Mutations in a minibinder against a surface-adhesin protein E-like domain

The target, a surface-adhesin protein E-like domain-containing protein from Pasteurellaceae, presents a chemically mixed site. Its strands expose isoleucine, valine and tyrosine side chains, while basic, acidic and hydroxyl groups lie among them and in the surrounding loops. A binder has to cover the nonpolar surface while accommodating polar groups that would otherwise be solvated by water.

Target sequence: MKKLLFVIIGLALSACSTPSQTKDEGVALTPPQKTEKGFIRLSPKSQYYVDGSSIWVDSEKKNLINFDTVINLHRGHHIYTEATDKVSRSIRQHKVLDCQTYRLTHIDSYIYSDFWGQGLVFMPKKQANRSVFLREGSSLGTIGQILCANYYKN

Starting design, a 72-residue minibinder: EEEYEVKSEKGNTLTVTIKDNKLTYNFNGEEVDEITVDDEELEYFKSSPLFRVYLHAIAEADDAEEVIEILN

A model of the two together, with the target as the first chain:
Amino acid sequence: MKKLLFVIIGLALSACSTPSQTKDEGVALTPPQKTEKGFIRLSPKSQYYVDGSSIWVDSEKKNLINFDTVINLHRGHHIYTEATDKVSRSIRQHKVLDCQTYRLTHIDSYIYSDFWGQGLVFMPKKQANRSVFLREGSSLGTIGQILCANYYKN
Amino acid sequence: EEEYEVKSEKGNTLTVTIKDNKLTYNFNGEEVDEITVDDEELEYFKSSPLFRVYLHAIAEADDAEEVIEILN
Repeated sequence: MKKLLFVIIGLALSACSTPSQTKDEGVALTPPQKTEKGFIRLSPKSQYYVDGSSIWVDSEKKNLINFDTVINLHRGHHIYTEATDKVSRSIRQHKVLDCQTYRLTHIDSYIYSDFWGQGLVFMPKKQANRSVFLREGSSLGTIGQILCANYYKN
Repeated sequence: EEEYEVKSEKGNTLTVTIKDNKLTYNFNGEEVDEITVDDEELEYFKSSPLFRVYLHAIAEADDAEEVIEILN
């Protein structure tokens, strides 16, 4: 029983719309505007990065550059069972670049509760690795040339 | 046969069509990827909030090449 009938009807509609859309579309987030130290922004119009501190080369497979990409999210979802007030804020992906062929392989993808691939981790069920050949001029293609020049000596 | 559509805050439209265990990704009217999965993978992908997490991440991509890089 509401004291303000028509005003409360309007408020109820707004509340119902907001929670329903939030459940299906997740919680709206504002990704950080400033790039975190050690991260390389891949595009001026997106939240896609390389974590410069994640770069490594296996001593036995020197043409393979391992690195993490990070995506800061605009929508967060409640996926952490032990911290139900947390939402997904970033995705960290482990990629491998073959400097001889420019084949990019996706190894793993983990979902984090903080921006920059930090905080609580959700580890999805492992899927089969997939690969693509990087195109010159693409975001990762440009970074791939730099990574190969610095870490794969030719 | 199922179809999912997500619109980004910057005006992108991502559509994913699922037919015969094949996921077809369309970004702003361009088909950018096609992924075939087995029944277990498909059920896992569809039944979890992870599908929505990835759809929204991909929809915010700068262009189709970035979508391909995120998916692969």

All structures and binding effects described here are computed predictions, not experimental measurements. Each trial makes a mutation in the binder and is compared with the best design so far, initially the starting design.

Trial 1. Ile35Arg is predicted to leave binding about the same. Ile35, on the binder's fourth strand, rests against target Arg130. Arginine keeps that contact but brings two positive charges close together, the pose shifts, and binder Asn72 loses its backbone hydrogen bond to target Lys95. Any repulsion appears to cost little, perhaps because both side chains are flexible. The mutation is not kept.

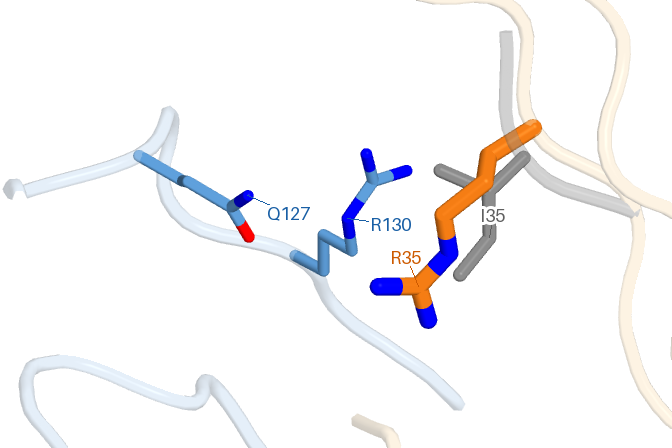
Ile35Arg near target Gln127 and Arg130, with the old binder laid onto the new pose, the old side chain in gray, the new one in orange and target residues in blue. Dashes in these pictures mark polar contacts in a single prediction; some don't hold up in repeat predictions, and the text doesn't count them.

Trial 2. Glu60Asp scores about level with the starting design. In the binder's second helix, Glu60 lies against target His74, and the shorter aspartate retains this contact while adding a hydrogen bond to it. Binder Lys10 also gains packing against target Lys45, and the backbone of binder Leu71 bonds to target Arg130. These additions bring no clear advantage, so Glu60 stays.

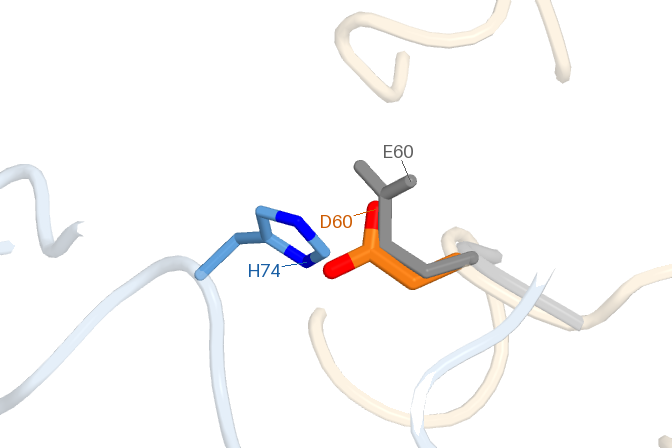
Glu60Asp beside target His74.

Trial 3. Val53Lys is expected to hurt binding severely. Val53, in the second helix, sits against target His77, Ile91 and Ile111. With lysine, the binder cannot be placed with confidence, so no new contacts can be assigned. A likely explanation is that a long, charged side chain is poorly accommodated on a largely nonpolar patch, where it would have to shed water. Valine is retained.

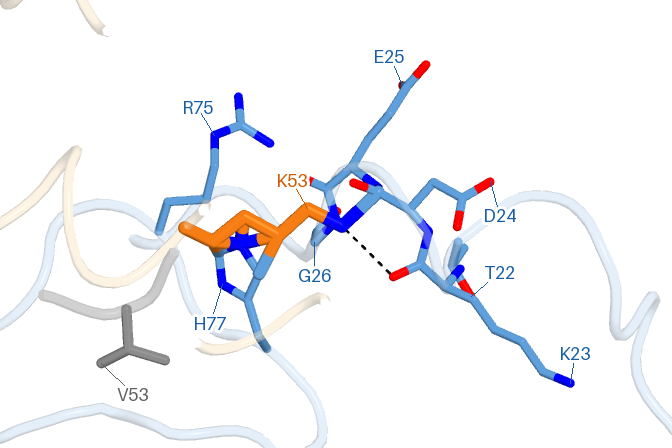
Val53Lys with target residues Thr22 to Gly26, Arg75 and His77.

Trial 4. His56Met is predicted to weaken binding. His56, also in the second helix, forms a hydrogen bond to target Glu25 and packs against target Arg75 and His77. Methionine keeps only the Arg75 contact, and the pose moves. The flat, polar imidazole probably suits these neighbors better than a flexible thioether, which cannot donate a hydrogen bond. The mutation is discarded.

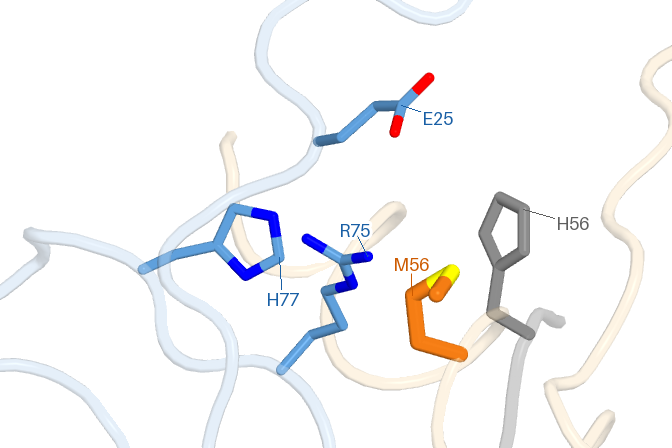
His56Met among target Glu25, Arg75 and His77.

Trial 5. The Val53Tyr variant is expected to be a weaker binder. Tyrosine touches target His77 and Ile79 but gives up valine's contacts with Ile91 and Ile111. The pose shifts, and binder Leu50, Arg52 and His56 lose contact with target Pro124, His77 and Arg75, respectively, although new hydrogen bonds form at binder Asp62 and Ile70. Together with the lysine result, this suggests that position 53 needs a side chain that is compact as well as nonpolar. Val53 remains.

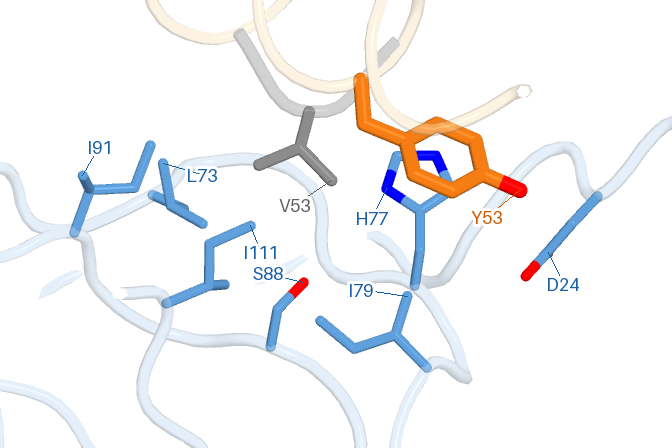
Val53Tyr with target His77, Ile79, Ile91 and Ile111.

Trial 6. Glu41Gln makes little difference to predicted binding. Glu41, in the first helix, only grazes target Gln127 and Ala128, whereas the neutral amide forms a hydrogen bond to Gln127. A bond at the margin of an interface may gain little over bonds to water. The mutation is not carried forward.

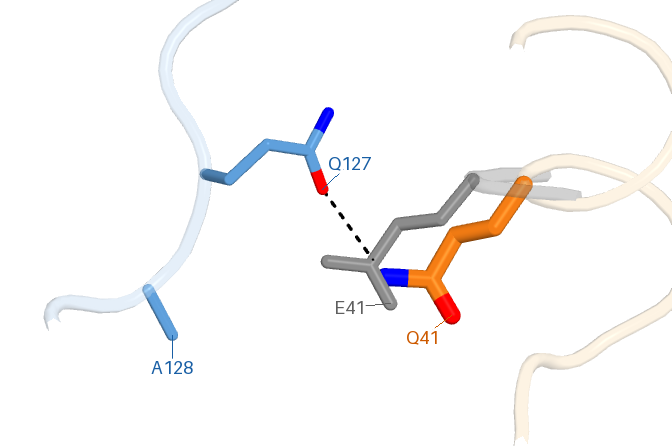
Glu41Gln beside target Gln127 and Ala128.

Trial 7. Glu66Ala scores below the best design so far. Glu66, in the third helix, hydrogen bonds to target Ser46 and lies against target Tyr48, while alanine makes no lasting contact. The pose shifts: binder Lys10 loses its bond to the backbone of target Lys45, and binder Asp62 trades packing against target Ser43 and Lys45 for Ser46. The glutamate may therefore help position the binder along this target loop, and it is retained.

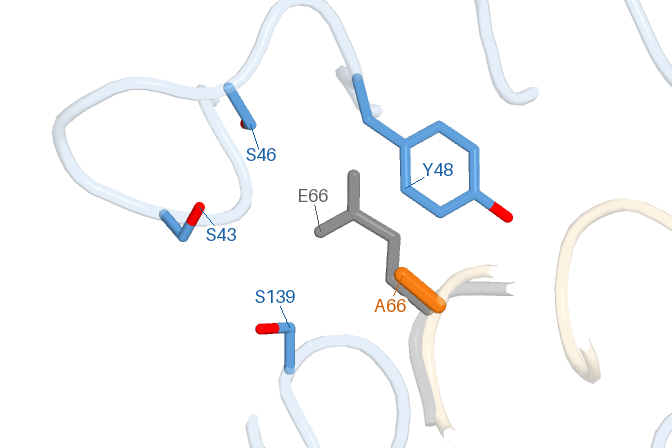
Glu66Ala with target Ser43, Ser46, Tyr48 and Ser139.

Trial 8. Glu66Ser is expected to hurt binding. Like alanine, serine has no persistent contact with the target, and the same changes occur at binder Lys10 and Asp62. Its hydroxyl can form hydrogen bonds but is probably held too close to the helix to replace glutamate at target Ser46 and Tyr48. Polarity alone seems insufficient, and the mutation is dropped.

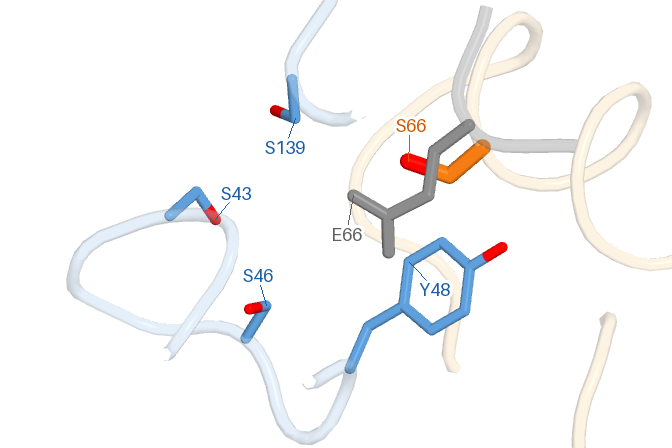
Glu66Ser with target Ser43, Ser46, Tyr48 and Ser139.

Trial 9. Glu60Val is predicted to be roughly neutral. Valine leaves target His74 and packs against target Gln47 and Ile71, while binder Glu9 picks up a contact with His74. Among other changes, binder Glu66 gains a hydrogen bond to target Ser139, and binder Tyr54 loses one to target Ser109. With aspartate and valine both tolerated, position 60 appears to depend little on charge. The starting design stands.

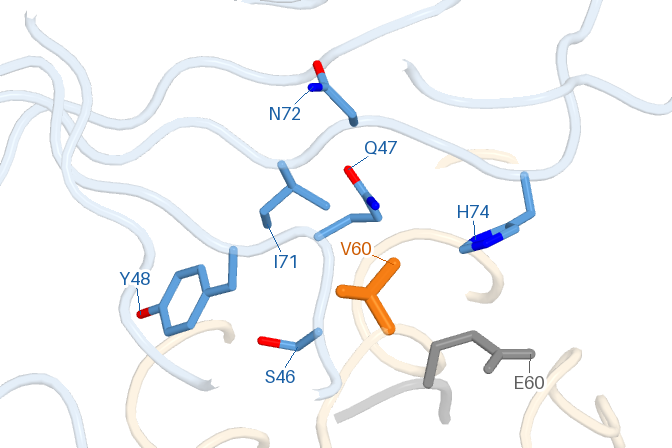
Glu60Val with target Gln47, Ile71 and His74.

Trial 10. Glu66Lys is predicted to weaken binding greatly. Lysine still reaches target Tyr48, but it hydrogen bonds to target Ser139 instead of Ser46. The pose moves, and binder Leu50, Asp62 and Glu69 lose interactions with target Phe122, Ser43 and Ser138, respectively. All three replacements at position 66 forfeit the Ser46 bond, which suggests that both the reach and the carboxylate of glutamate matter, and charge reversal may add a further penalty. Glu66 is kept.

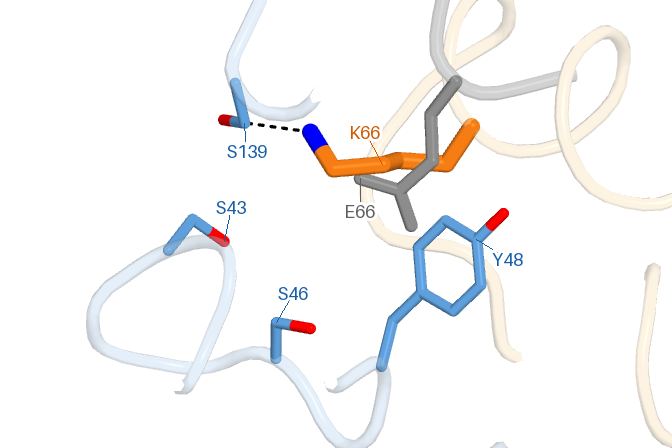
Glu66Lys with target Ser43, Ser46, Tyr48 and Ser139.

Trial 11. Ile68Tyr is predicted to strengthen binding. Ile68, in the third helix, contacts target Val132, and tyrosine preserves this while extending to target Arg135. An aromatic ring offers a broad surface for an arginine side chain, which plausibly accounts for the gain. The improvement comes despite a shift in pose in which binder Leu50 leaves target Phe122 and binder Asn72 loses its main-chain bond with target His106. This variant becomes the best design so far.

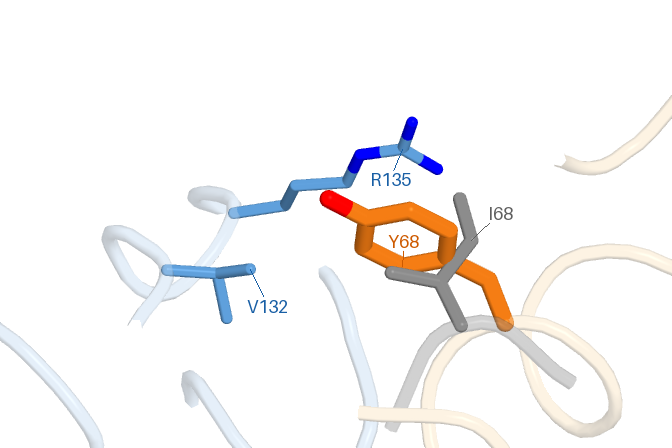
Ile68Tyr beside target Val132 and Arg135.

Trial 12. Glu5Lys scores about the same as the Ile68Tyr design. Position 5 lies on the binder's first strand, and neither residue engages the target consistently. Binder Pro49 gains a contact with target Phe122, but this brings no evident benefit. Charge reversal is probably tolerated because the side chain has no partner across the interface. It is not adopted.

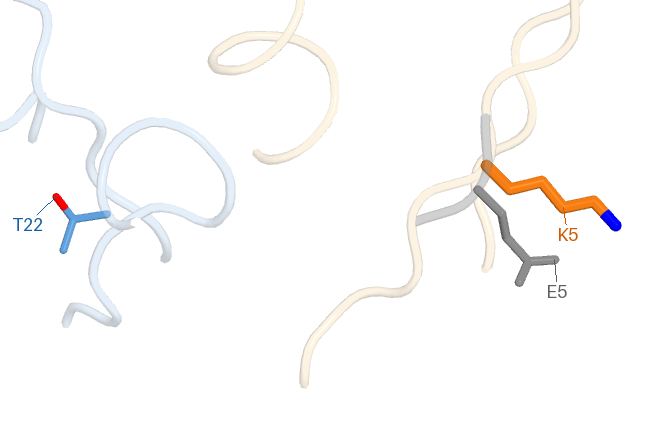
Glu5Lys with target Thr22.

Trial 13. Leu50Ala is expected to help binding. In the best design so far, Leu50 of the second helix packs against target Ile111 and Pro124, and alanine retains only Pro124. Its neighbors gain, however: binder Pro49 meets target Phe122, binder Val53 reaches target Ser88, and binder Tyr54 hydrogen bonds to the backbone of target Ser109. Removing bulk may let the helix seat more closely. Ala50 is carried forward with Tyr68.

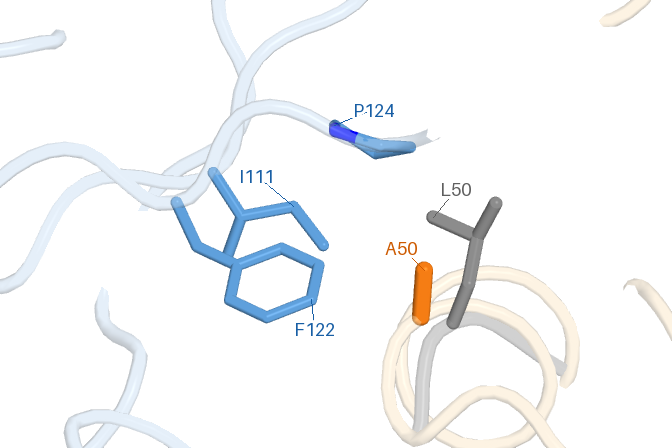
Leu50Ala with target Ile111, Phe122 and Pro124.

Trial 14. Ile35Arg, now in the design carrying Ala50 and Tyr68, is predicted to have little net effect. Arginine again replaces isoleucine against target Arg130, placing like charges together. Elsewhere, binder Arg52 loses packing against target Thr22 and Asp24, and binder His56 against target Glu25. The contacts do not explain why these losses cost so little. Ile35 stays.

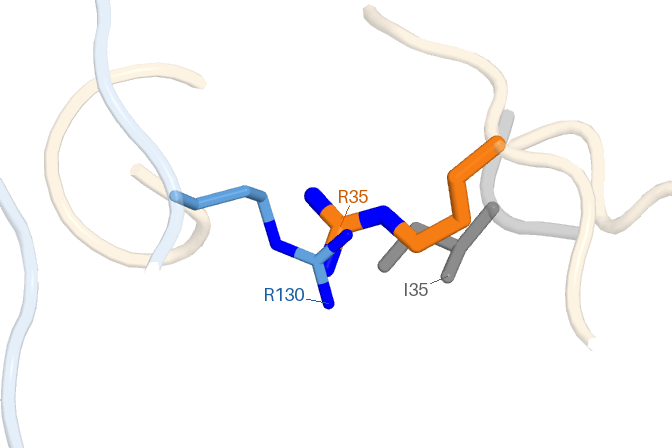
Ile35Arg beside target Arg130.

Trial 15. Ile70Asn scores below the best design so far. Ile70, in the third helix, packs against target Tyr48 and Ile71, and its backbone hydrogen bonds to target Gln93. Asparagine keeps only the Tyr48 contact. Binder Ala57 takes up contacts with target Tyr48 and Ile71, and binder Glu9 with target His74, but binder Tyr68 leaves target Arg135, and binder Arg52 and His56 also lose contacts. A polar amide is probably a poor substitute for a branched hydrocarbon on this patch, and isoleucine is retained.

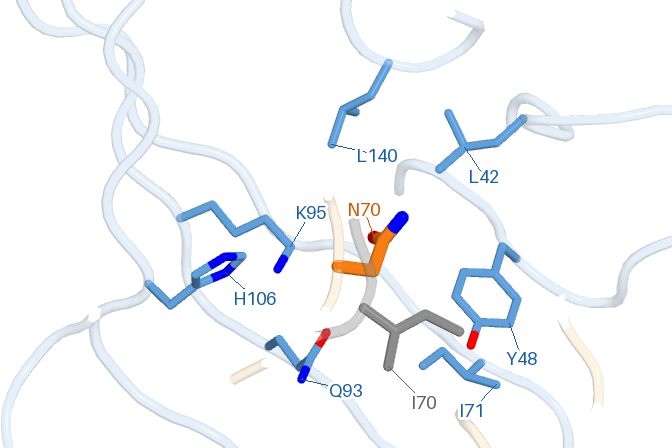
Ile70Asn with target Tyr48, Ile71, Gln93 and Lys95.

Trial 16. Glu60Asp, in the Ala50 and Tyr68 background, leaves predicted binding essentially unchanged. Aspartate lies against target His74 as glutamate does, this time without a hydrogen bond. Binder Ala50 gains contact with target Phe122, and binder Asp62 exchanges packing against target Ser43 for Ser46. Position 60 again appears permissive, and the mutation is not kept.

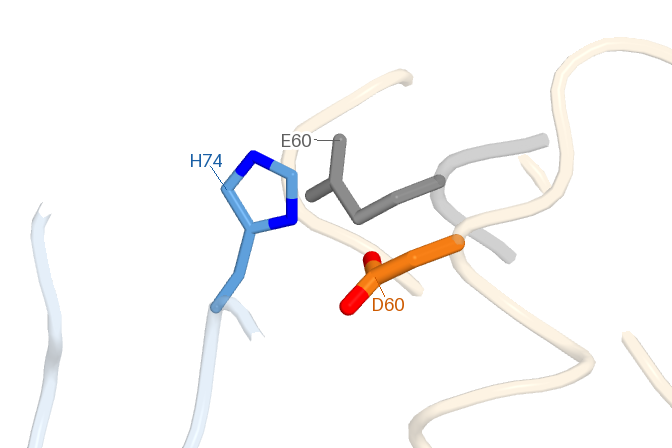
Glu60Asp next to target His74.

Trial 17. Lys22Thr scores on a par with the best design so far. Neither lysine nor threonine at this position on the third strand makes a sustained contact with the target. Removing the charge presumably has little bearing on the interface, and Lys22 stays.

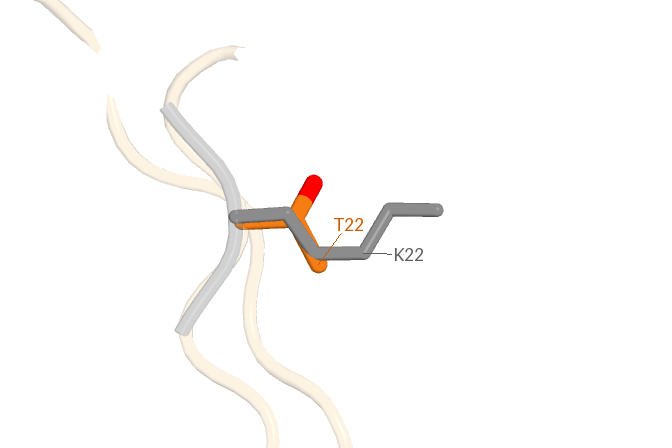
Lys22Thr, with no target residue close enough to be drawn.

The best design overall carries Leu50Ala+Ile68Tyr. It scores far above the starting design, and its interface is predicted with confidence.

Final design: EEEYEVKSEKGNTLTVTIKDNKLTYNFNGEEVDEITVDDEELEYFKSSPAFRVYLHAIAEADDAEEVYEILN

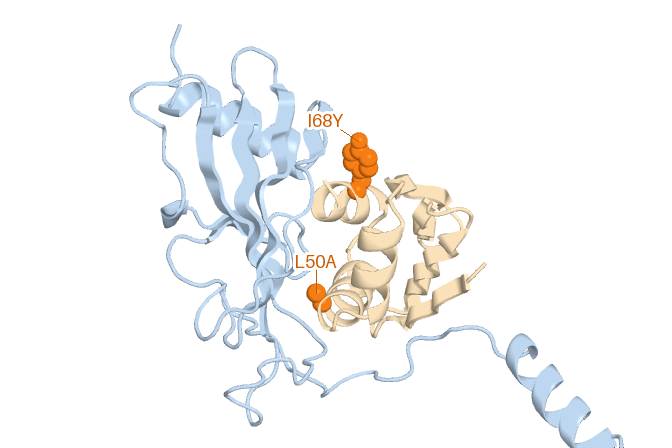
The final complex, with the target in pale blue, the binder in pale orange and the side chains that differ from the start as orange spheres.

The predictions favor an interface carried mainly by the binder's second and third helices. In the second, they favor a small residue at position 50 against target Pro124, a compact nonpolar valine at 53 against target Ile91 and Ile111, and histidine at 56 beside target Glu25, Arg75 and His77. In the third, they favor glutamate at 66 for target Ser46 and Tyr48, tyrosine at 68 across target Val132 and Arg135, and isoleucine at 70 against target Tyr48 and Ile71.

The modelled complex also includes hydrogen bonds from binder Tyr54 and Glu69, and salt bridges joining binder Glu9, Asp33, Glu40 and Glu65 to target Arg75, Arg130, Lys125 and Arg135, respectively, although no trial tests these residues directly. Binder positions 5, 22, 35, 41 and 60 tolerate the substitutions tried without a clear gain. The predictions argue against a bulky or charged residue at 53, methionine at 56, a short side chain at 66 and a polar amide at 70, and most strongly against lysine at either 53 or 66.